# Mutations at an antibody's interface with a GxxExxY protein

The target is a bacterial GxxExxY protein: MTNNTEIIYKDLSYKIMGMAFKIFNELNYGMKEKYYQRAFITELETNNIKYEKEKFITLSYKNQIIGKYFIDLLIDDKIIIELKTRPALGYIHIKQVMEYLNKLNKKLAIIIYFTKDGVKYRRVVNPNI

The starting antibody Fv, with VH and VL each numbered sequentially, is: VH: QVQLQESGPGLVKPSETLSLTCTVSGFSVSGFMNHWVRQAPGKGLEWLGVILSPPFTFYNTPFTSRLTISVDTSKNQFSLKLSSVTAADTAVYYCARDGPRGKQHWGQGTLVTVSS VL: EIVLTQSPDFQSVTPKEKVTITCRASQSVKNDLHWYQQKPDQSPKLLIKHATTLLSGIPSRFSGSGSGTDFTLTINSLEAEDAATYYCQQILEEPFTFGQGTKLEIK

Predicted structure:
């Protein structure tokens, strides 16, 4: 964080992170990732925030679709959210999210980890936009 | 056992900066919401602000220009700085945090008097 | 900003009576309202979370009800140790404002 750098989607990011902390306060660690996703959707609806869940992204090779990947949430058509419980796999999560950012042409993704040590997160900014 | 303890000067001169630290023991300061609340003598509770994690803070409207809340993970502490204080800032200052399963932890409070 | 108005500001009560304290929000806070007890020279203590959920270790004579804008804290059979100031707090959105407080004294 620098004094001269604007925080991309600062207000929306605050709301998203606040939801994560509220969810963790009630559910604690150790739940399946899907349950945190459902709780997050409940919070988004409570706050009247637009979202898409489980939006898929196609992977193509030589004009053939060879796979599909699902993102957890796209919030307000702006921020990609991935919900995880294992921060030790962070490199893999960052690499996946960079692919999502480029495919969906979005500026920001936030990977949120619900861990025994509390809520952790990583902001991943798209270098190409 | 989770414990929060406020520390800092009990007397601050007008126009100076009030600086308090909350030391968290038994639990990590990071990964949970940390709040500051104050109570002027004989008055009700006033929520000052919260830090989720840097840079995500929210300060109550009267304090947005004067209040800074920060975290020092190496010392397991979070802090409050309130600039340009007046006698109206005399209060007991509490630190508090949300914890798992809806528990809350509060410090015992520390009185800060703003006087010449 | 959501303003919480408690009623009454002060009540002198006889032991074993039922006591009711209300909190009215200036706009809906859904069920995101907490109730606190504060005894003299002590920090606040959370009694009830999310309008109705009694915290572990809080006597069962305490209960909370309501949603939206109108909330009630009830003490079904007041005991002397319940003499304190009670606050509601909304936690739906920042700033997480408190009500002005209700002081209960024993007759």
């Amino acid at each position: 964080m620098t004094n001269n750098t604007e925080i991309i989607y600062k207000d929306l990011s605050y709301k998203i992170m606040g939801m994560a902390f509220k969810i963790f306060n009630e559910l604690n660690y150790g739940m399946k990732e899907k349950y945190y996703q459902r709780a997050f959707i409940t919070e988004l609806e409570t706050n009247n925030i637009k979202y898409e869940k489980e939006k898929f992204i196609t992977l193509s090779y030589k004009n053939q679709i060879i796979g599909k990947y699902f993102i957890d949430l796209l919030i307000d058509d702006k921020i990609i959210i991935e919900l995880k419980t294992r921060p030790a796999l962070g490199y893999i999560h960052i690499k996946q999210v960079m692919e999502y950012l480029n495919k969906l042409n979005k500026k920001l993704a936030i990977i949120i980890y619900f861990t025994k040590d509390g809520v952790k997160y990583r902001r991943v900014v798209n270098p190409n936009i | 056992q989770v414990q929060l303890q406020e520390s800092g000067p009990g007397l601050v001169k007008p126009s100076e900066t009030l600086s308090l630290t909350c030391t968290v023991s038994g639990f990590s300061v990071s990964g949970f919401m940390n709040h500051w609340v104050r109570q002027a003598p004989g008055k009700g509770l006033e929520w000052l602000g919260v830090i989720l994690s840097p840079p995500f803070t929210f300060y109550n409207t009267p304090f947005t220009s004067r209040l800074t809340i920060s975290v020092d993970t190496s010392k397991n502490q979070f802090s409050l700085k309130l600039s340009s204080v007046t006698a109206a800032d005399t209060a007991v200052y509490y630190c508090a945090r949300d914890g798992p399963r809806g528990k809350q932890h509060w410090g015992q409070g520390t009185l800060v008097t703003v006087s010449s | 900003e959501i303003v919480l108005t408690q009623s009454p500001d002060f009540q002198s009560v006889t032991p074993k009576e039922k006591v009711t304290i209300t909190c009215r929000a200036s706009q809906s806070v859904k069920n995101d309202l907490h109730w606190y007890q504060q005894k003299p020279d002590q920090s606040p203590k959370l009694l009830i979370k999310h309008a109705t959920t009694l915290l572990s270790g809080i006597p069962s004579r305490f209960s909370g009800s309501g949603s939206g804008t109108d909330f009630t804290l009830t003490i079904n059979s007041l005991e002397a140790e319940d003499a304190a100031t009670y606050y509601c707090q909304q936690i739906l959105e920042e700033p997480f404002t408190f009500g002005q407080g209700t002081k209960l004294e024993i007759k």

All structures and binding effects here are computed predictions, not measurements.

## The VL framework

Does asparagine in place of VL Lys49 give the target a stronger partner than the starting design, our initial reference? No, it predicts a far weaker one. Lys49 lies in the framework, yet forms a salt bridge with the target's Glu26. Asparagine is shorter and uncharged, so losing that pairing is a plausible cause, although this candidate cannot be placed reliably on the target. The reference changes only when a candidate improves on it, so lysine stays.

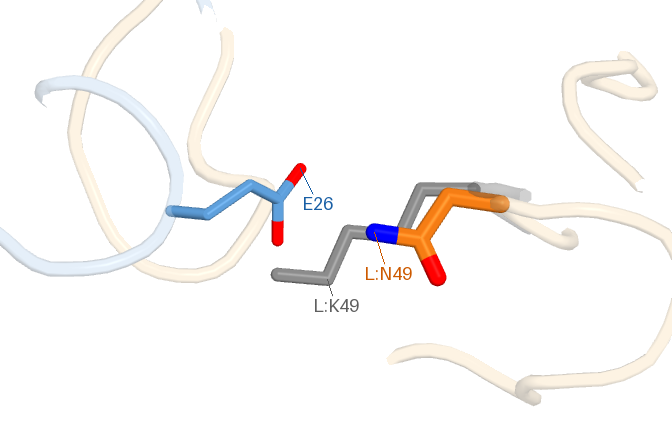
Asparagine in place of VL Lys49 near target Glu26, with the old side chain in gray, the new one in orange and the target in blue. The close-ups each come from a single predicted structure, whose polar contacts are dashed; the discussion ignores those that don't recur across predictions.

## The VH loops

What happens to binding with tryptophan in place of VH Leu52 and leucine in place of VH Phe56? It likely drops sharply. In the reference, both CDR-H2 residues rest against Tyr14 and Met17 on a target helix, with Leu52 also reaching the target's Phe21, and Phe56 its Ser13 and Tyr121. No dependable complex emerges for the candidate. Enlarging one side chain while shrinking the other may spoil a close hydrophobic fit, but neither mutation can be singled out.

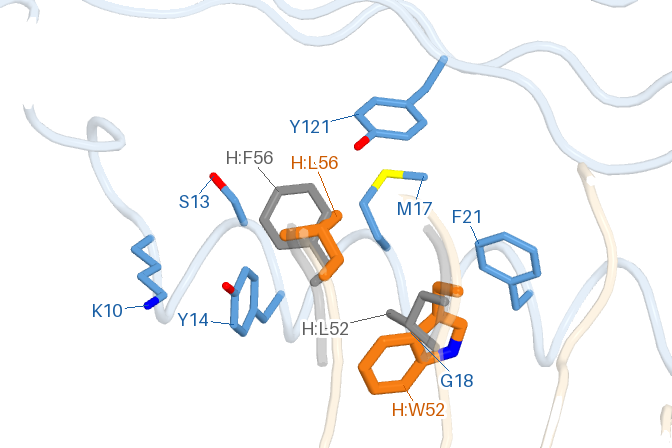
Tryptophan in place of VH Leu52 and leucine in place of VH Phe56, with target Tyr14, Met17, Phe21 and Tyr121.

How does glutamate in place of VH Pro100 compare with the reference? It probably underperforms. This CDR-H3 proline lies against the target's Asn28, while its neighbors hydrogen-bond through their backbones to target Asn25. Where glutamate would sit is uncertain, but proline's rigid ring may help hold the loop in shape for those bonds.

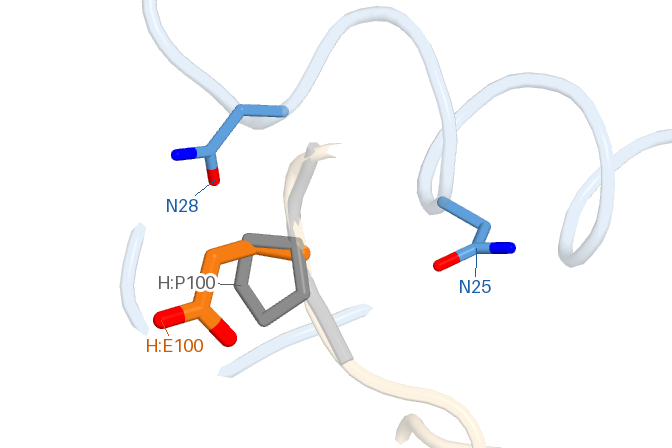
Glutamate in place of VH Pro100, with target Asn25 and Asn28.

Were the binder to carry proline in place of VH Phe56, how would it fare? Likely worse than the reference. The candidate's bound arrangement is unresolved, but proline could hardly cover the target's Ser13, Tyr14, Met17 and Tyr121 as the phenyl ring does. It also restricts the backbone, which could distort CDR-H2.

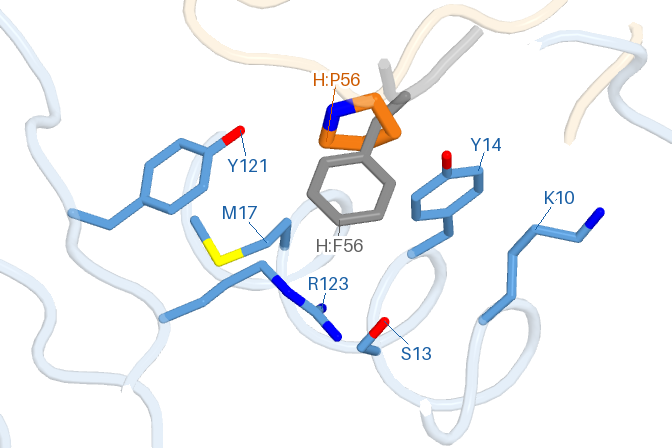
Proline in place of VH Phe56, with target Ser13, Tyr14, Met17 and Tyr121.

Would histidine in place of VH Thr57 disrupt binding? No, predicted binding looks undisturbed. Although this position is next to VH Phe56, both threonine and histidine only graze the target's Tyr14, so there seems to be little to gain or lose. The reference keeps its threonine.

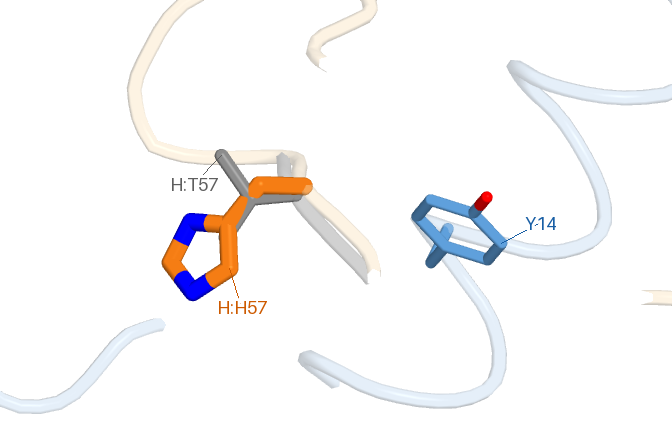
Histidine in place of VH Thr57, with target Tyr14.

Is glutamate in place of VH Gly31 enhancing, neutral or detrimental for affinity? Strongly detrimental, by prediction. This CDR-H1 glycine makes a backbone-to-backbone hydrogen bond with Val119 on a target strand, whereas the candidate has no trustworthy bound structure. Such a bond brings two main chains close together, and glycine's lack of a side chain may be what allows the approach.

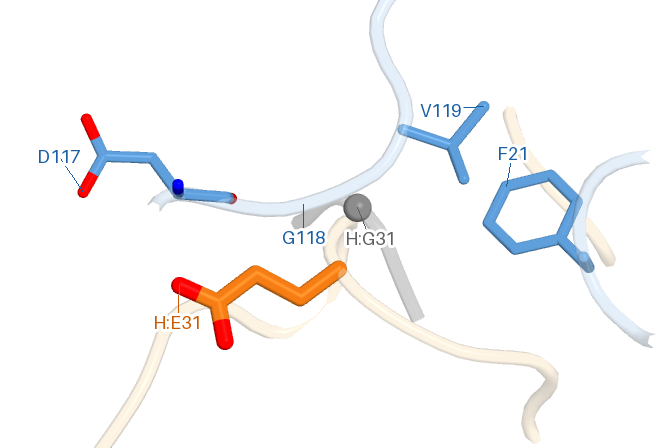
Glutamate in place of VH Gly31, with target Phe21, Asp117, Gly118 and Val119.

## CDR-L1 and CDR-L3

Do tyrosines in place of VL Asp32 and VL Phe96 give the target a stronger partner? Yes, a stronger one is predicted. Neither original residue touches the target consistently. Tyr32, in CDR-L1, now hydrogen-bonds to the target's Glu43 and leans on both that residue and Thr46, while Tyr96, in CDR-L3, lies against target Lys22.

Tyrosine can donate a hydrogen bond to a carboxylate that aspartate would tend to repel, and its ring suits lysine's long hydrocarbon stem. Either mutation or both could account for the gain, and both carry forward into the new reference.

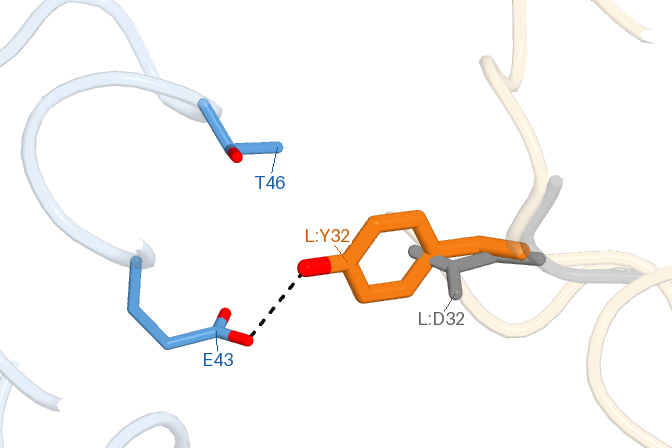
Tyrosine in place of VL Asp32, with target Glu43 and Thr46.

## CDR-H3, CDR-H1 and CDR-L3

What happens to binding with tyrosine in place of VH Asp98? It likely goes down. Either residue at this CDR-H3 position merely brushes the target's Asn25, but elsewhere VL Tyr32 loses its packing against target Glu43. The cost may therefore be indirect, with the bulky ring shifting how the neighboring loops meet the target.

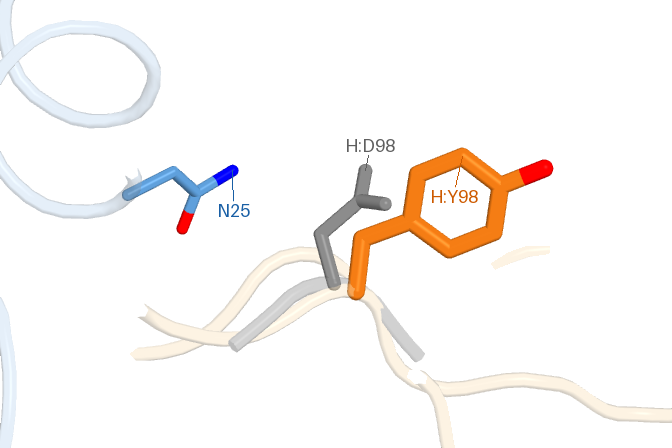
Tyrosine in place of VH Asp98, with target Asn25.

How does tyrosine in place of VH Gly31 compare with the reference? It probably underperforms by a wide margin. Glycine pairs with the backbone of target Val119, while this candidate settles into no convincing position. A neutral aromatic residue fares poorly just as glutamate does, which points to crowding or backbone shape more than to charge.

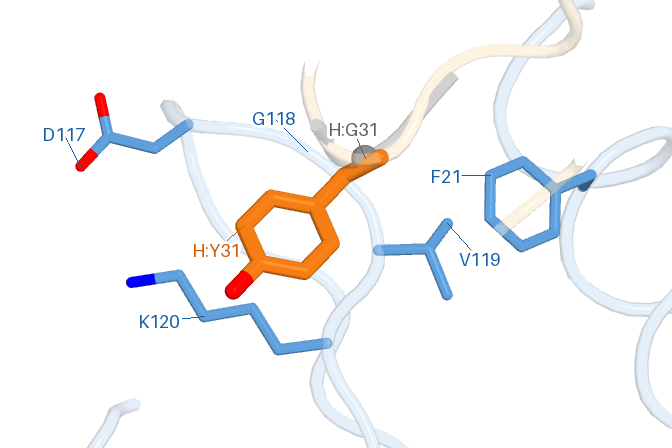
Tyrosine in place of VH Gly31, with target Phe21 and Asp117 through Lys120.

Were the binder to carry glutamate in place of VL Tyr96, how would it fare? Likely far worse than the reference. An acid beside the target's Lys22 might seem to promise a salt bridge, but no reliable structure emerges to support one. Glutamate gives up the ring that rests against that lysine, and its charge may be costly to shield from water.

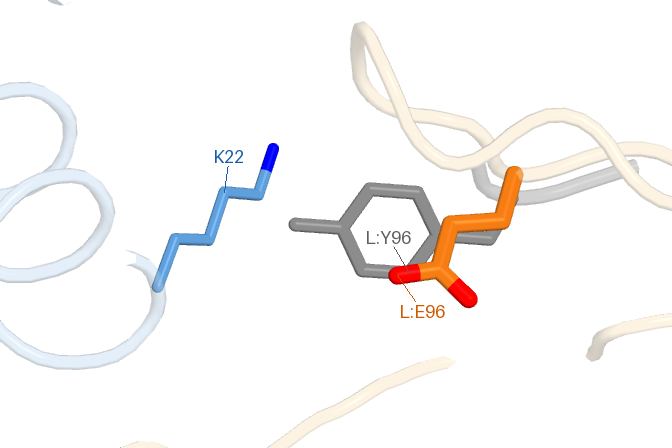
Glutamate in place of VL Tyr96, with target Lys22.

Would isoleucine in place of VH Gly31, together with tyrosine in place of VL Leu92, disrupt binding? Yes, severe disruption is predicted. Both original residues hydrogen-bond through their backbones, Gly31 to target Val119 and Leu92 to target Lys22, and the contacts of their replacements cannot be established. The result fits the other mutations at VH Gly31, so it says little about what VL position 92 tolerates by itself.

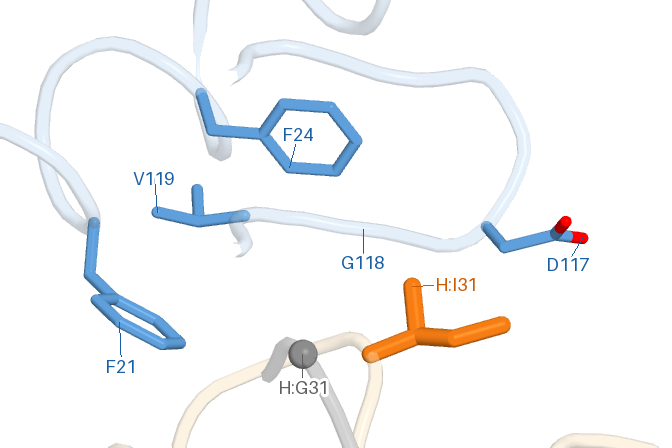
Isoleucine in place of VH Gly31, with target Phe21, Phe24 and Asp117 through Val119.

## The tip of CDR-H2

Are tryptophans in place of VH Pro54 and VH Phe56 enhancing, neutral or detrimental? They are predicted to be strongly detrimental. Pro54's backbone hydrogen bond to target Tyr121 gives way to a glancing contact. Trp56, however, keeps the phenylalanine's packing partners, reaches target Arg123 and hydrogen-bonds to target Ser13, and VL Tyr96 gains a hydrogen bond to target Lys22.

These contacts do not explain so large a loss. Two bulky rings might strain the loop, but their effects cannot be separated here.

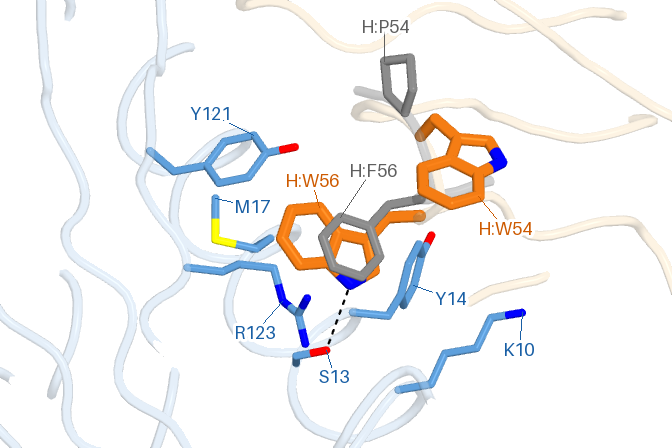
Tryptophans in place of VH Pro54 and VH Phe56, with target Ser13, Tyr14, Met17, Tyr121 and Arg123.

Does glutamate in place of VH Pro55 give the target a stronger partner? Yes, the prediction is a far stronger one. Proline touches the target's Ile7, whereas glutamate lies along target Tyr121 and hydrogen-bonds to it. VH Pro54 loses its own backbone bond to that tyrosine. A carboxylate is a good acceptor for a tyrosine hydroxyl, so the trade may be favorable, and removing one of two consecutive prolines may let the loop relax. This candidate becomes the reference.

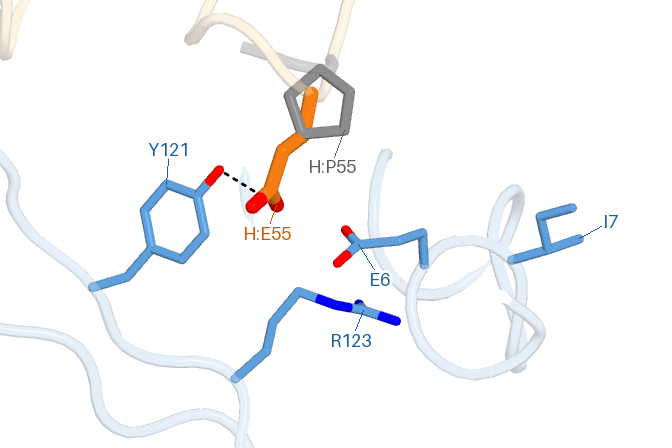
Glutamate in place of VH Pro55, with target Glu6, Ile7, Tyr121 and Arg123.

## The side chains of CDR-H1

What happens to binding with arginine in place of VH Phe32? It likely goes up. Phenylalanine sits against the target's Phe24 and Gly118. Arginine keeps the Phe24 contact and adds hydrogen bonds to target Asn25 and Asn28, while VH Asp98 now also touches and hydrogen-bonds to Asn25. Arginine seems to suit this mixed surface because it can lie along an aromatic ring while donating bonds to nearby amides. The mutation joins the reference.

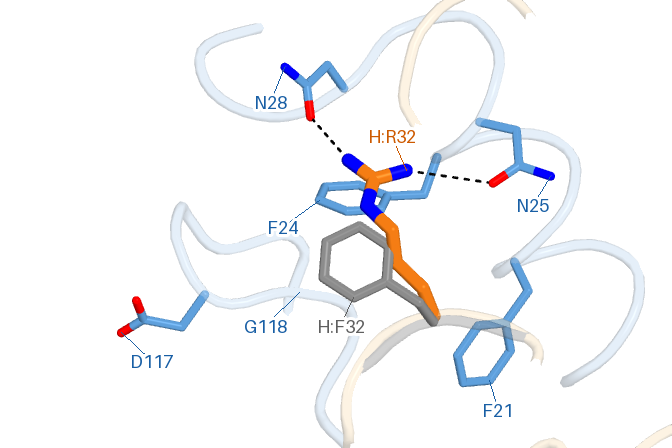
Arginine in place of VH Phe32, with target Phe24, Asn25, Asn28 and Gly118.

How does histidine in place of VH Met33 compare with the reference? It probably falls far short. Both side chains meet the target's Phe21, so the contacts alone do not account for the drop. Flexible, nonpolar methionine may mold to that ring better than the stiffer, more polar histidine, and it is retained.

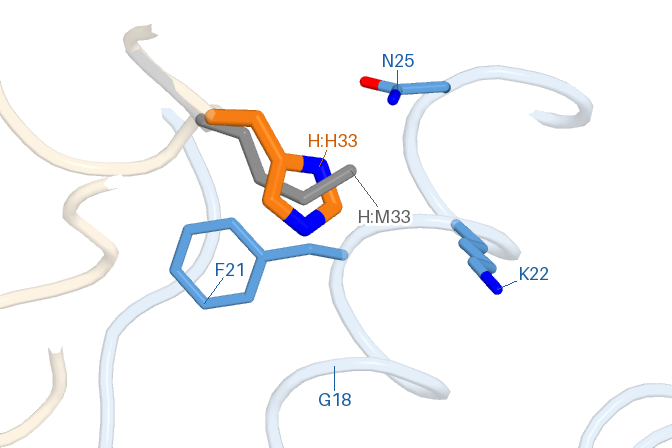
Histidine in place of VH Met33, with target Gly18, Phe21, Lys22 and Asn25.

## The whole interface

The best design in the series carries VH Arg32, VH Glu55, VL Tyr32 and VL Tyr96. Its interface is modelled with confidence, and it is predicted to bind far better than the starting design.

Its sequence is: VH: QVQLQESGPGLVKPSETLSLTCTVSGFSVSGRMNHWVRQAPGKGLEWLGVILSPEFTFYNTPFTSRLTISVDTSKNQFSLKLSSVTAADTAVYYCARDGPRGKQHWGQGTLVTVSS VL: EIVLTQSPDFQSVTPKEKVTITCRASQSVKNYLHWYQQKPDQSPKLLIKHATTLLSGIPSRFSGSGSGTDFTLTINSLEAEDAATYYCQQILEEPYTFGQGTKLEIK

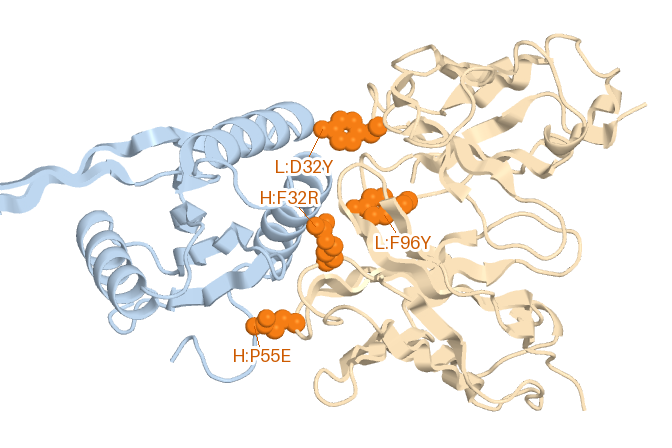
The final complex, with the target in pale blue, the binder in pale orange and the side chains that differ from the start as orange spheres.

The predictions favor a hydrophobic center, with VH Met33, Leu52 and Phe56 covering the patch formed by the target's Tyr14, Met17 and Phe21. Around it, they favor side chains that both pack and hydrogen-bond: glutamate at VH 55 for target Tyr121, and arginine at VH 32 for target Phe24, Asn25 and Asn28. Tyrosines at VL 32 and 96, favored as a pair, do the same for target Glu43 and Lys22, while VL Lys49 supplies a positive charge opposite target Glu26.

Backbone shape appears to matter too, so the predictions support keeping glycine at VH 31 beside target Val119 and proline at VH 100 beside target Asn28. They argue against bulk at VH 31 or 98, histidine at VH 33, glutamate at VL 96, proline at VH 56 and either of the tryptophan-containing double mutations in CDR-H2, even where a larger ring makes new contacts.